The target is a bacterial globin domain-containing protein.

Target sequence: MVSQKTIEIVKATAPIIKEKGEEITRRMYQIAFEERPDYKRSFETTWMQHLDGGGQAHKLAAAVYAYATHIDRLDELAKAVETIAHRHVETRILPEQYPLIGEKLLQAMKDVLQDAATDEVISAWAEAYDALANIFIQKEKAIYKQEDQELTNHLATANNTVASN

Starting binder: MTEEERNFLEADSEMRFGLYLYKNGLLSKKIAKIFVRRVFTTGLSPEERLKYYPYYEQFFDAID

The two are predicted to dock like this:
């Protein structure tokens, strides 16, 4: 549950995210790549293939803006959240990556927004990010569990077929 | 050998087995993708998954 103070700050900063969101997300990816250059393939398949205006940084910035404007009515984003969670499983997003990405996002906000990124603004966005990350972690955990059951059922069926033959 | 080394070797072997099954038509593409994701998510600790993520991408790529 996100505090009322955080809701107010996140909604109040949404216009800044609309204007500077892509700059923030590009900076976030830059920071992440500098920390783990061995993740080069992941970055190349996400943001580098789409740098010409349709890239992942642009898409993520739009998602951040949509979250900012809907933080107190997340049910209106339910379909988008479900779609993104399935995509995250397909691309092997892990629960332990969410805190690391959050750190990079908050640092990118500081770098881009400078004086506008007050401690109060950063604290609000940290709370907002943690709430969203937990929603995704729980949905993705359920999808992984469903996949595990599907694989288990498949292997049980294959074993029965071999034993019958 | 250390626990991390054992986990790595076991996960690597299981992924190669999954690819073998896929390439010989014994697993569909969908099931093969799920197989290698399960090996990765259950066969390694969270720290090992972060450390070895780029190495294990080769197995996902081989199915795509």
């Amino acid at each position: 549950m996100v505090s009322q103070k955080t809701i107010e700050i996140v909604k109040a900063t949404a216009p800044i995210i609309k204007e500077k969101g892509e700059e923030i997300t590009r900076r976030m990816y830059q920071i992440a790549f500098e920390e783990r250059p061995d993740y080069k393939r992941s970055f190349e398949t996400t943001w580098m293939q789409h740098l010409d205006g349709g890239g992942q940084a642009h898409k993520l910035a739009a998602a951040v803006y949509a979250y900012a404007t809907h933080i107190d009515r997340l049910d209106e984003l339910a379909k988008a959240v479900e779609t993104i969670a399935h995509r995250h499983v397909e691309t092997r997003i892990l629960p332990e990556q969410y805190p690391l990405i959050g750190e990079k996002l908050l640092q990118a906000m500081k770098d881009v927004l400078q004086d506008a990124a007050t401690d109060e603004v950063i604290s609000a966005w940290a709370e907002a990010y943690d709430a969203l990350a937990n929603i995704f972690i729980q949905k993705e955990k359920a999808i992984y569990k469903q996949e595990d059951q599907e694989l288990t059922n498949h292997l049980a069926t294959a074993n029965n077929t071999v034993a019958s033959n | 050998m250390t626990e991390e080394e054992r986990n790595f070797l076991e996960a690597d072997s299981e992924m190669r087995f999954g690819l073998y099954l896929y390439k010989n038509g014994l697993l569909s593409k969908k099931i093969a993708k799920i197989f290698v994701r399960r090996v990765f998510t259950t066969g390694l600790s969270p720290e090992e998954r972060l450390k070895y993520y780029p190495y294990y991408e080769q197995f996902f790529d081989a199915i795509d």

Every structure and effect described here is computed rather than measured, and rests on how a structure prediction model rates the interface.

What happens when the starting binder, our reference, takes F35R, R37I and F40W in its second helix? It ranks far worse. In the reference, F35 and F40 lie against the target's L151 and L94, while R37 forms a salt bridge with target E147. The variant cannot be placed reliably, and no single substitution can be blamed.

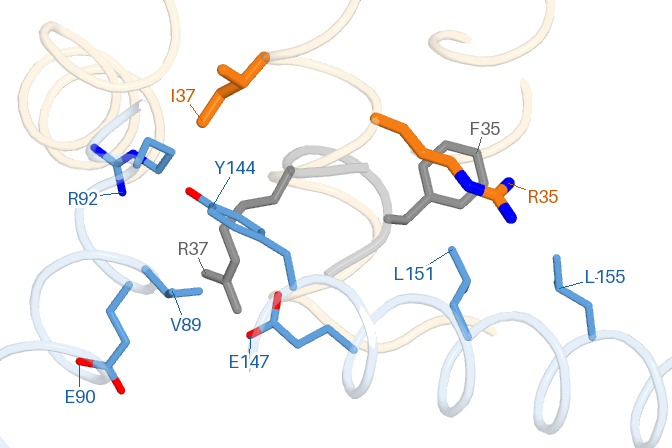
R37I and F35R are overlaid on the reference pose near target E147 and L151, with old side chains gray, new ones orange and target residues blue. Dashes in these pictures mark polar contacts in a single prediction; some don't hold up in repeat predictions, and the text doesn't count them.

How about I31S, R38V and P54V together? This is a much poorer predicted binder. Originally I31 rests on target E150 and H154, R38 pairs with target D148, and P54 meets target D38 and Y39. The new arrangement is too uncertain to show which change matters.

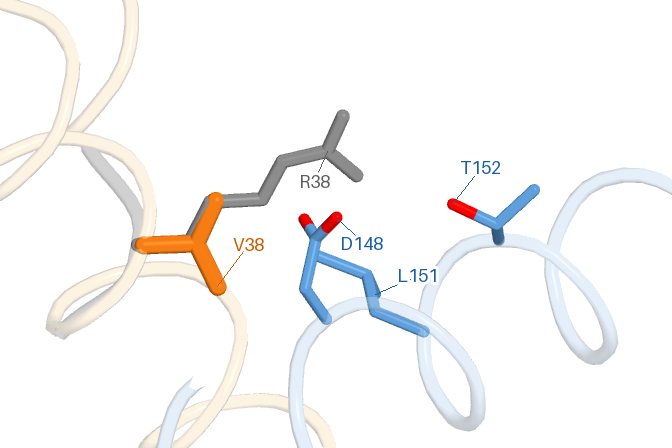
R38V is superimposed on the reference pose beside target D148, L151 and T152.

What does R49I, in the third helix, do alone? It is predicted to diminish binding sharply. The arginine leans on target L94 and forms a salt bridge with target E96. No dependable pose emerges for isoleucine, but the missing positive charge is a plausible cause.

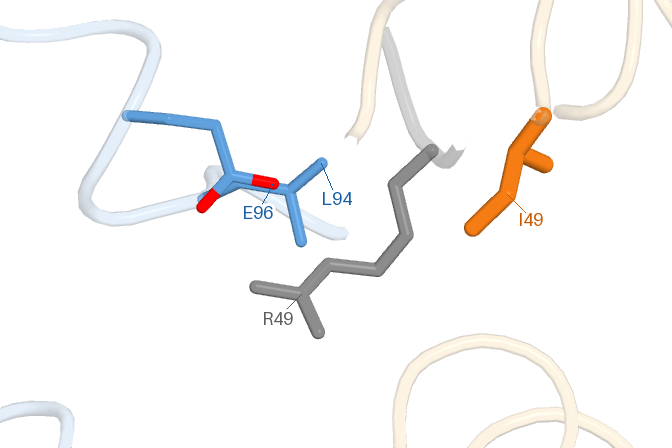
R49I is laid onto the reference pose near target L94 and E96.

And L50F, one position along? The design ranks worse. Leucine touches target E96 and L100, with backbone hydrogen bonds to target R36 and Y39. Phenylalanine contacts target Y39, Q97 and L100 but lacks those bonds, and the binder's Y53 slips off target Y39 and R92. The bulkier ring may displace this part of the helix.

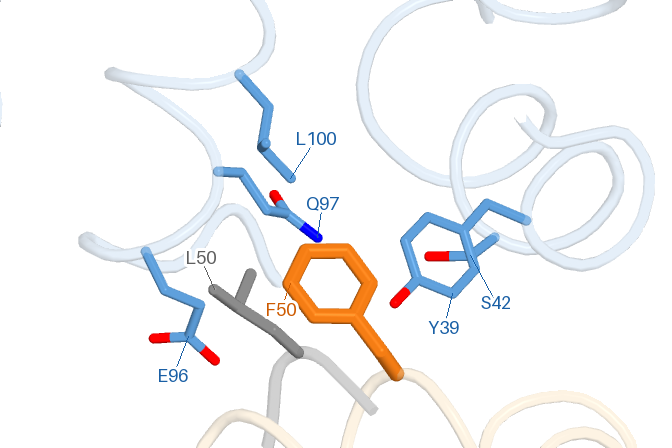
L50F appears among target Y39, E96, Q97 and L100.

Where does a round of F35L, P54K and F60N leave us? It ranks about level, so the reference stays. Leucine still reaches target L151 and asparagine still reaches target R92, while lysine gives up proline's contacts with target D38 and Y39 and finds no lasting partner. In this combination, neither aromatic ring seems essential.

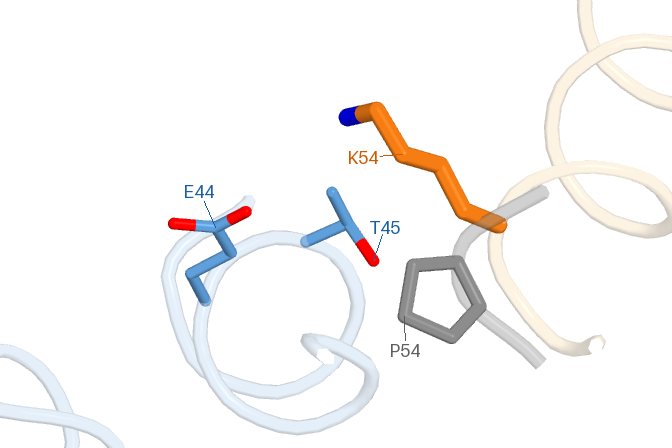
P54K is shown near target E44 and T45, with the old binder laid onto the new pose.

What follows from I31A in the second helix? Predicted binding is essentially unchanged. Isoleucine sits against target E150 and H154, whereas alanine only grazes target L151 and H154. Perhaps isoleucine contributes little, or shifts elsewhere compensate: the salt bridge to target D148 passes from the binder's R38 to its R37.

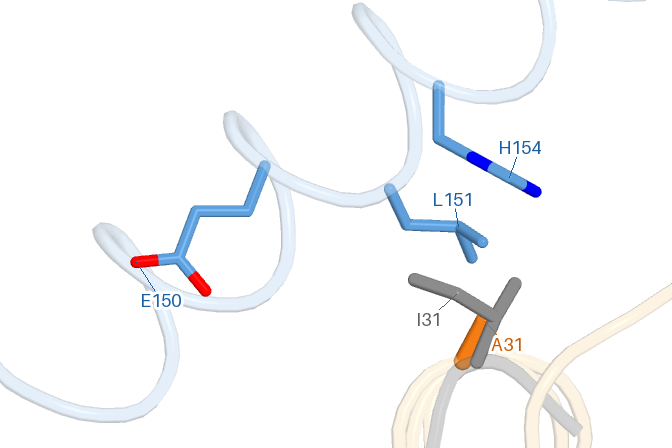
I31A faces target E150, L151 and H154.

How do R38M, P46G and L50K fare? We expect a much weaker binder. Methionine cannot reproduce the salt bridge to target D148, glycine removes the proline ring from target E96, and lysine brings charge where leucine meets target L100. Any could contribute, though the model offers no trustworthy placement.

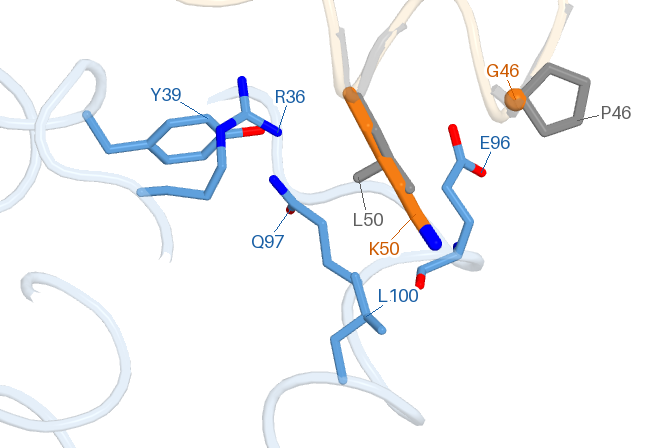
L50K and P46G are overlaid on the reference pose near target E96 and L100.

What if the second helix receives I34P, F35V and F40L? The result ranks far worse. The original residues contact target E147, L151 and L94, respectively, and the new contacts are unresolved. Proline within a helix breaks backbone hydrogen bonding, making it a suspect, although this round does not isolate it.

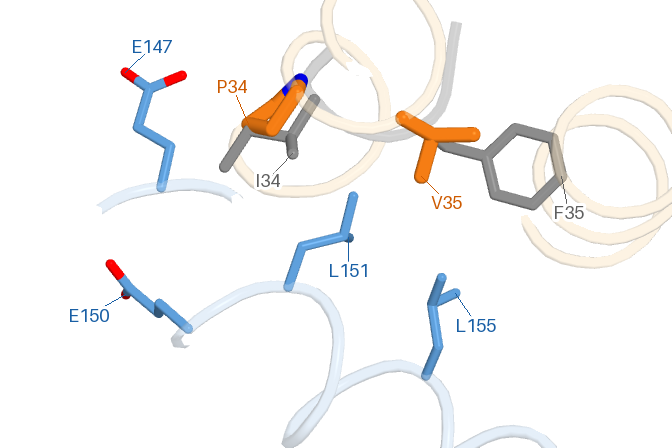
I34P and F35V are drawn with target E147, E150, L151 and L155.

What would you expect from R49H? It gives a poorer predicted binder, with no well-defined pose. Histidine is shorter than arginine and mostly neutral, so it probably cannot sustain the salt bridge to target E96, an interpretation that also fits R49I.

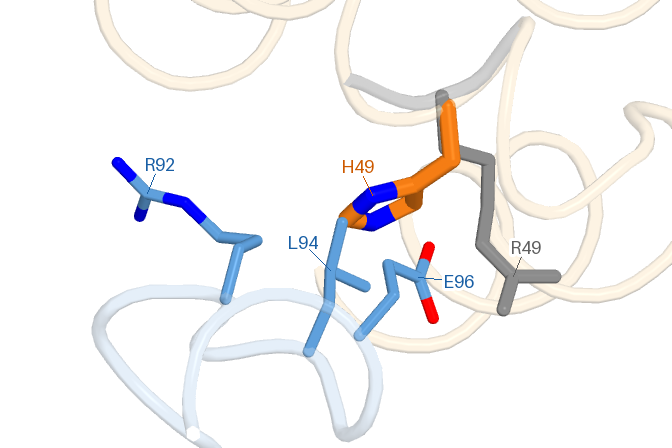
R49H is set onto the reference pose beside target R92, L94 and E96.

Does P46V, early in the third helix, make a difference? It is predicted to diminish binding. Proline rests against target E96, while valine's position cannot be established. Proline often suits the first turn of a helix, so its value may lie in shape as well as contact.

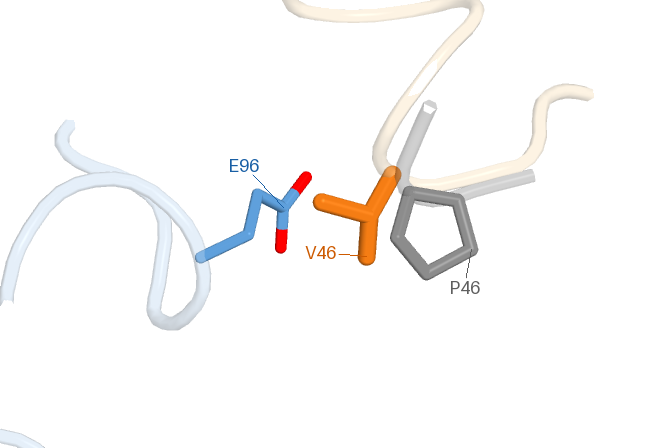
P46V is superimposed on the reference pose next to target E96.

Suppose we combine I31T, R49L and Y53T? The design ranks far worse, and its placement is uncertain. The charge facing target E96 disappears again. So does the tyrosine that lies along target Y39 and L94 and hydrogen-bonds to the backbone of target T91 and R92, a distance threonine is unlikely to span.

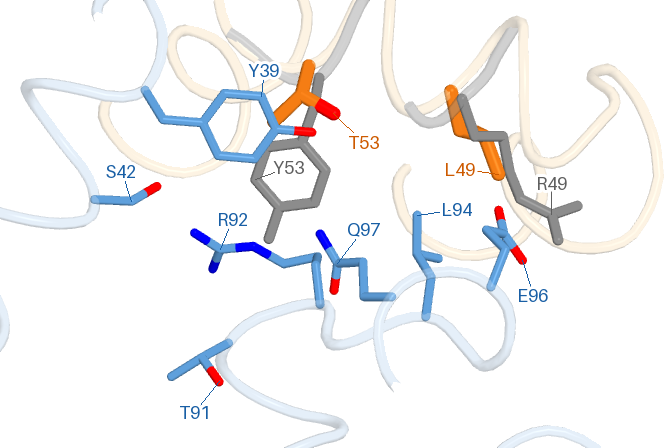
Y53T and R49L are laid onto the reference pose among target Y39, T91, R92 and E96.

How does L50W compare with the reference? It is expected to be a weaker binder. Tryptophan keeps leucine's backbone bonds and adds packing against target Y39 and Q97, but the binder's Y53 loses target L94 and its bond to the backbone of target R92. As with phenylalanine, a large ring seems to unsettle its neighbor.

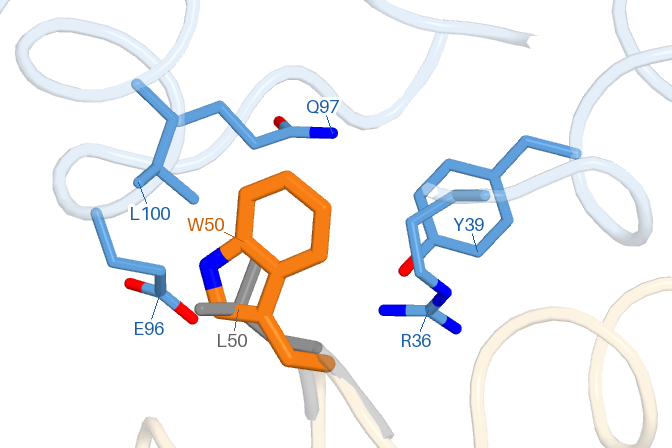
L50W is shown with target R36, Y39, E96, Q97 and L100.

What about I31L, which exchanges one isomer for another? It is predicted to boost binding greatly, and this design becomes the reference. Leucine retains target E150 and H154 and adds the hydrophobic target L151. Elsewhere the binder's R37 gains a salt bridge to target D148 while leaving target V89. Branching farther from the backbone may fit this patch better, and leucine also favors helices more than isoleucine does.

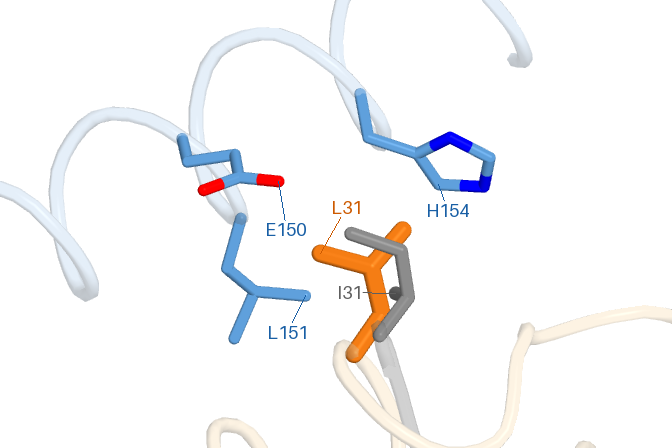
I31L sits beside target E150, L151 and H154.

With L31 carried forward, what do R38S, R49Y and K51Y do? They make a much poorer predicted binder. In the reference, R38 hydrogen-bonds to target T152 and the backbone of target D148, R49 pairs with target E96, and K51 makes a backbone bond to target R36. No convincing pose remains, possibly because positive charge is withdrawn from two acidic patches.

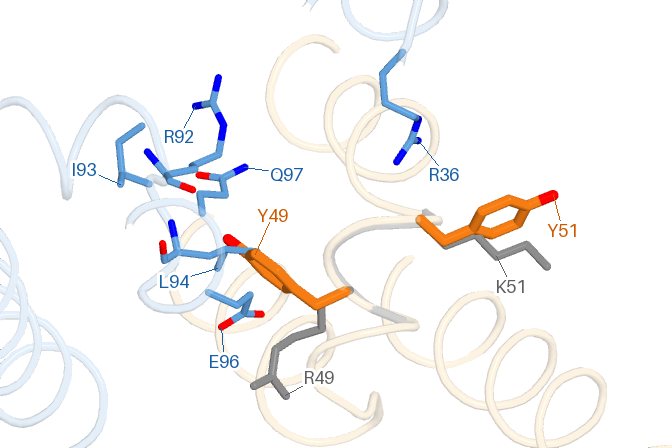
R49Y and K51Y are overlaid on the reference pose near target R36, L94 and E96.

Where do K30A, R37K and R38H land? They rank far worse than the reference. K30 ordinarily pairs with target E150, and R37 with target E147 and D148. The variant's contacts cannot be read reliably, but only one of the three positions stays clearly positive, which may poorly suit this acidic target helix.

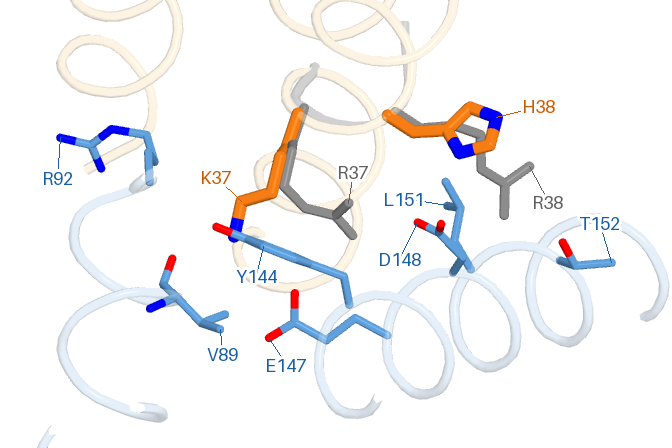
R37K and R38H are placed on the reference pose by target Y144, E147, D148 and T152.

And K30R by itself? It ranks about the same and is not kept. Arginine makes the same salt bridge to target E150 as lysine, suggesting that either positive side chain serves.

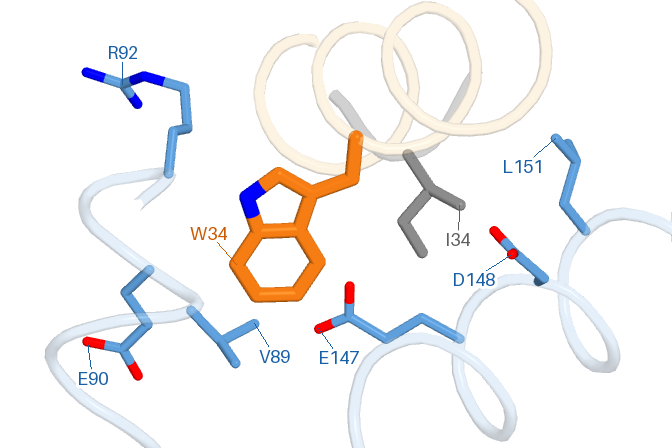
I34W is laid onto the reference pose near target E147, D148 and L151.

That I34W substitution belongs to the round just before K30R, so what do L26A, I34W and L50A do together? They are predicted to diminish binding substantially. L26, in a loop, only brushes target H154, I34 lies against target E147 and L151, and L50 meets target E96, Q97 and L100. Tryptophan may crowd its site and alanine may leave a gap, but there is no reliable pose to confirm either. The reference stays, as it does after K30R.

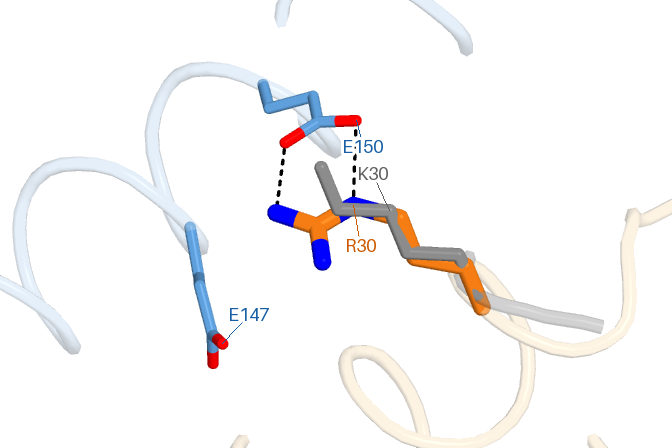
K30R appears with target E147 and E150.

What comes of L26F, R37Y and E57D? Predicted binding holds about steady, and the reference stands. F26 makes a backbone hydrogen bond to target H154. Y37 trades the salt bridges to target E147 and D148 for packing against target R92 and L94, and D57 bonds to target S42 instead of pairing with target R92. Gains and losses may cancel.

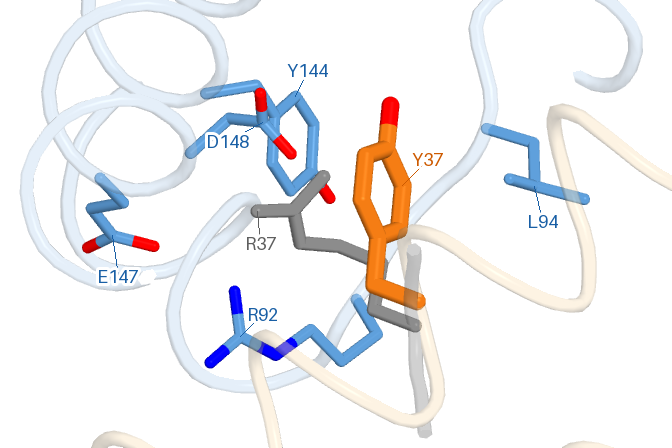
R37Y is drawn among target R92, L94, Y144, E147 and D148.

How does a round of I34T, L50V and Y53R turn out? It yields a better predicted binder, which becomes the reference. T34 keeps target E147 and L151, and V50 keeps the backbone bonds and target E96 and L100, though not Q97. R53 preserves tyrosine's bonds to the backbone of target T91 and R92, leaves target L94 and adds a hydrogen bond to target Q97. That bond may help, but the substitutions cannot be credited separately.

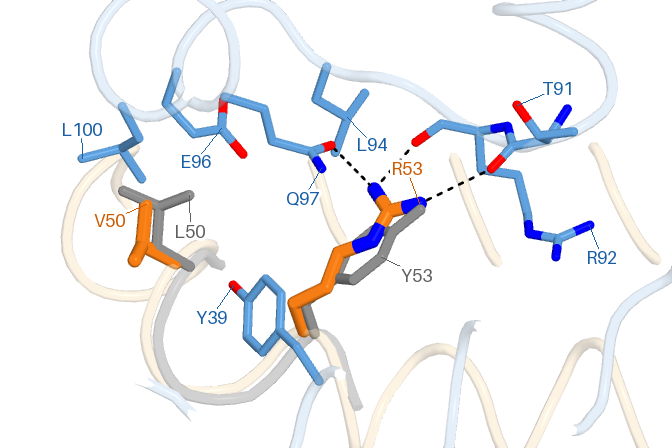
Y53R and L50V are shown with target Y39, T91, R92, Q97 and L100.

The best design overall, a far better predicted binder than the start, carries I31L, I34T, L50V and Y53R: MTEEERNFLEADSEMRFGLYLYKNGLLSKKLAKTFVRRVFTTGLSPEERVKYRPYYEQFFDAID

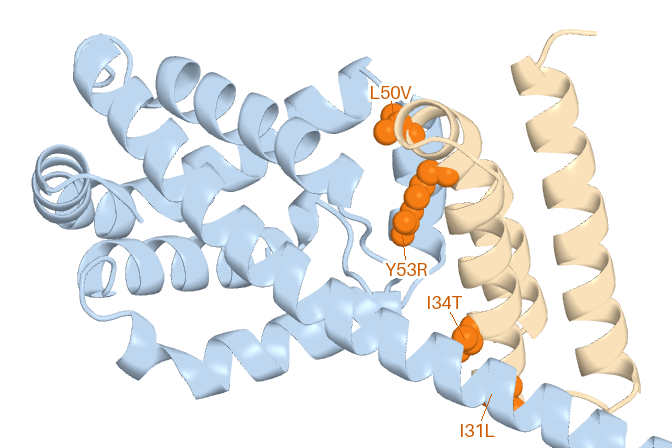
The whole final complex shows the target in pale blue and the binder in pale orange, with side chains that differ from the start as orange spheres.

So what does this target want? On the binder's second helix, the predictions favor leucine at 31 against target L151 and H154, the only gain traced to a single substitution. The best design surrounds it with hydrophobic residues at 35 and 40 and positive ones at 30, 37 and 38, facing target E147, D148 and E150, although tyrosine at 37 is tolerated in one combination.

On the third helix, they favor proline at 46, arginine at 49 for target E96, a modest aliphatic residue at 50, and a long hydrogen-bond donor at 53 that reaches the backbone of target T91 and R92. They argue against replacing R49 or putting large aromatic rings at 50 and, less certainly because those substitutions come in groups, against removing R38 or introducing proline into the second helix.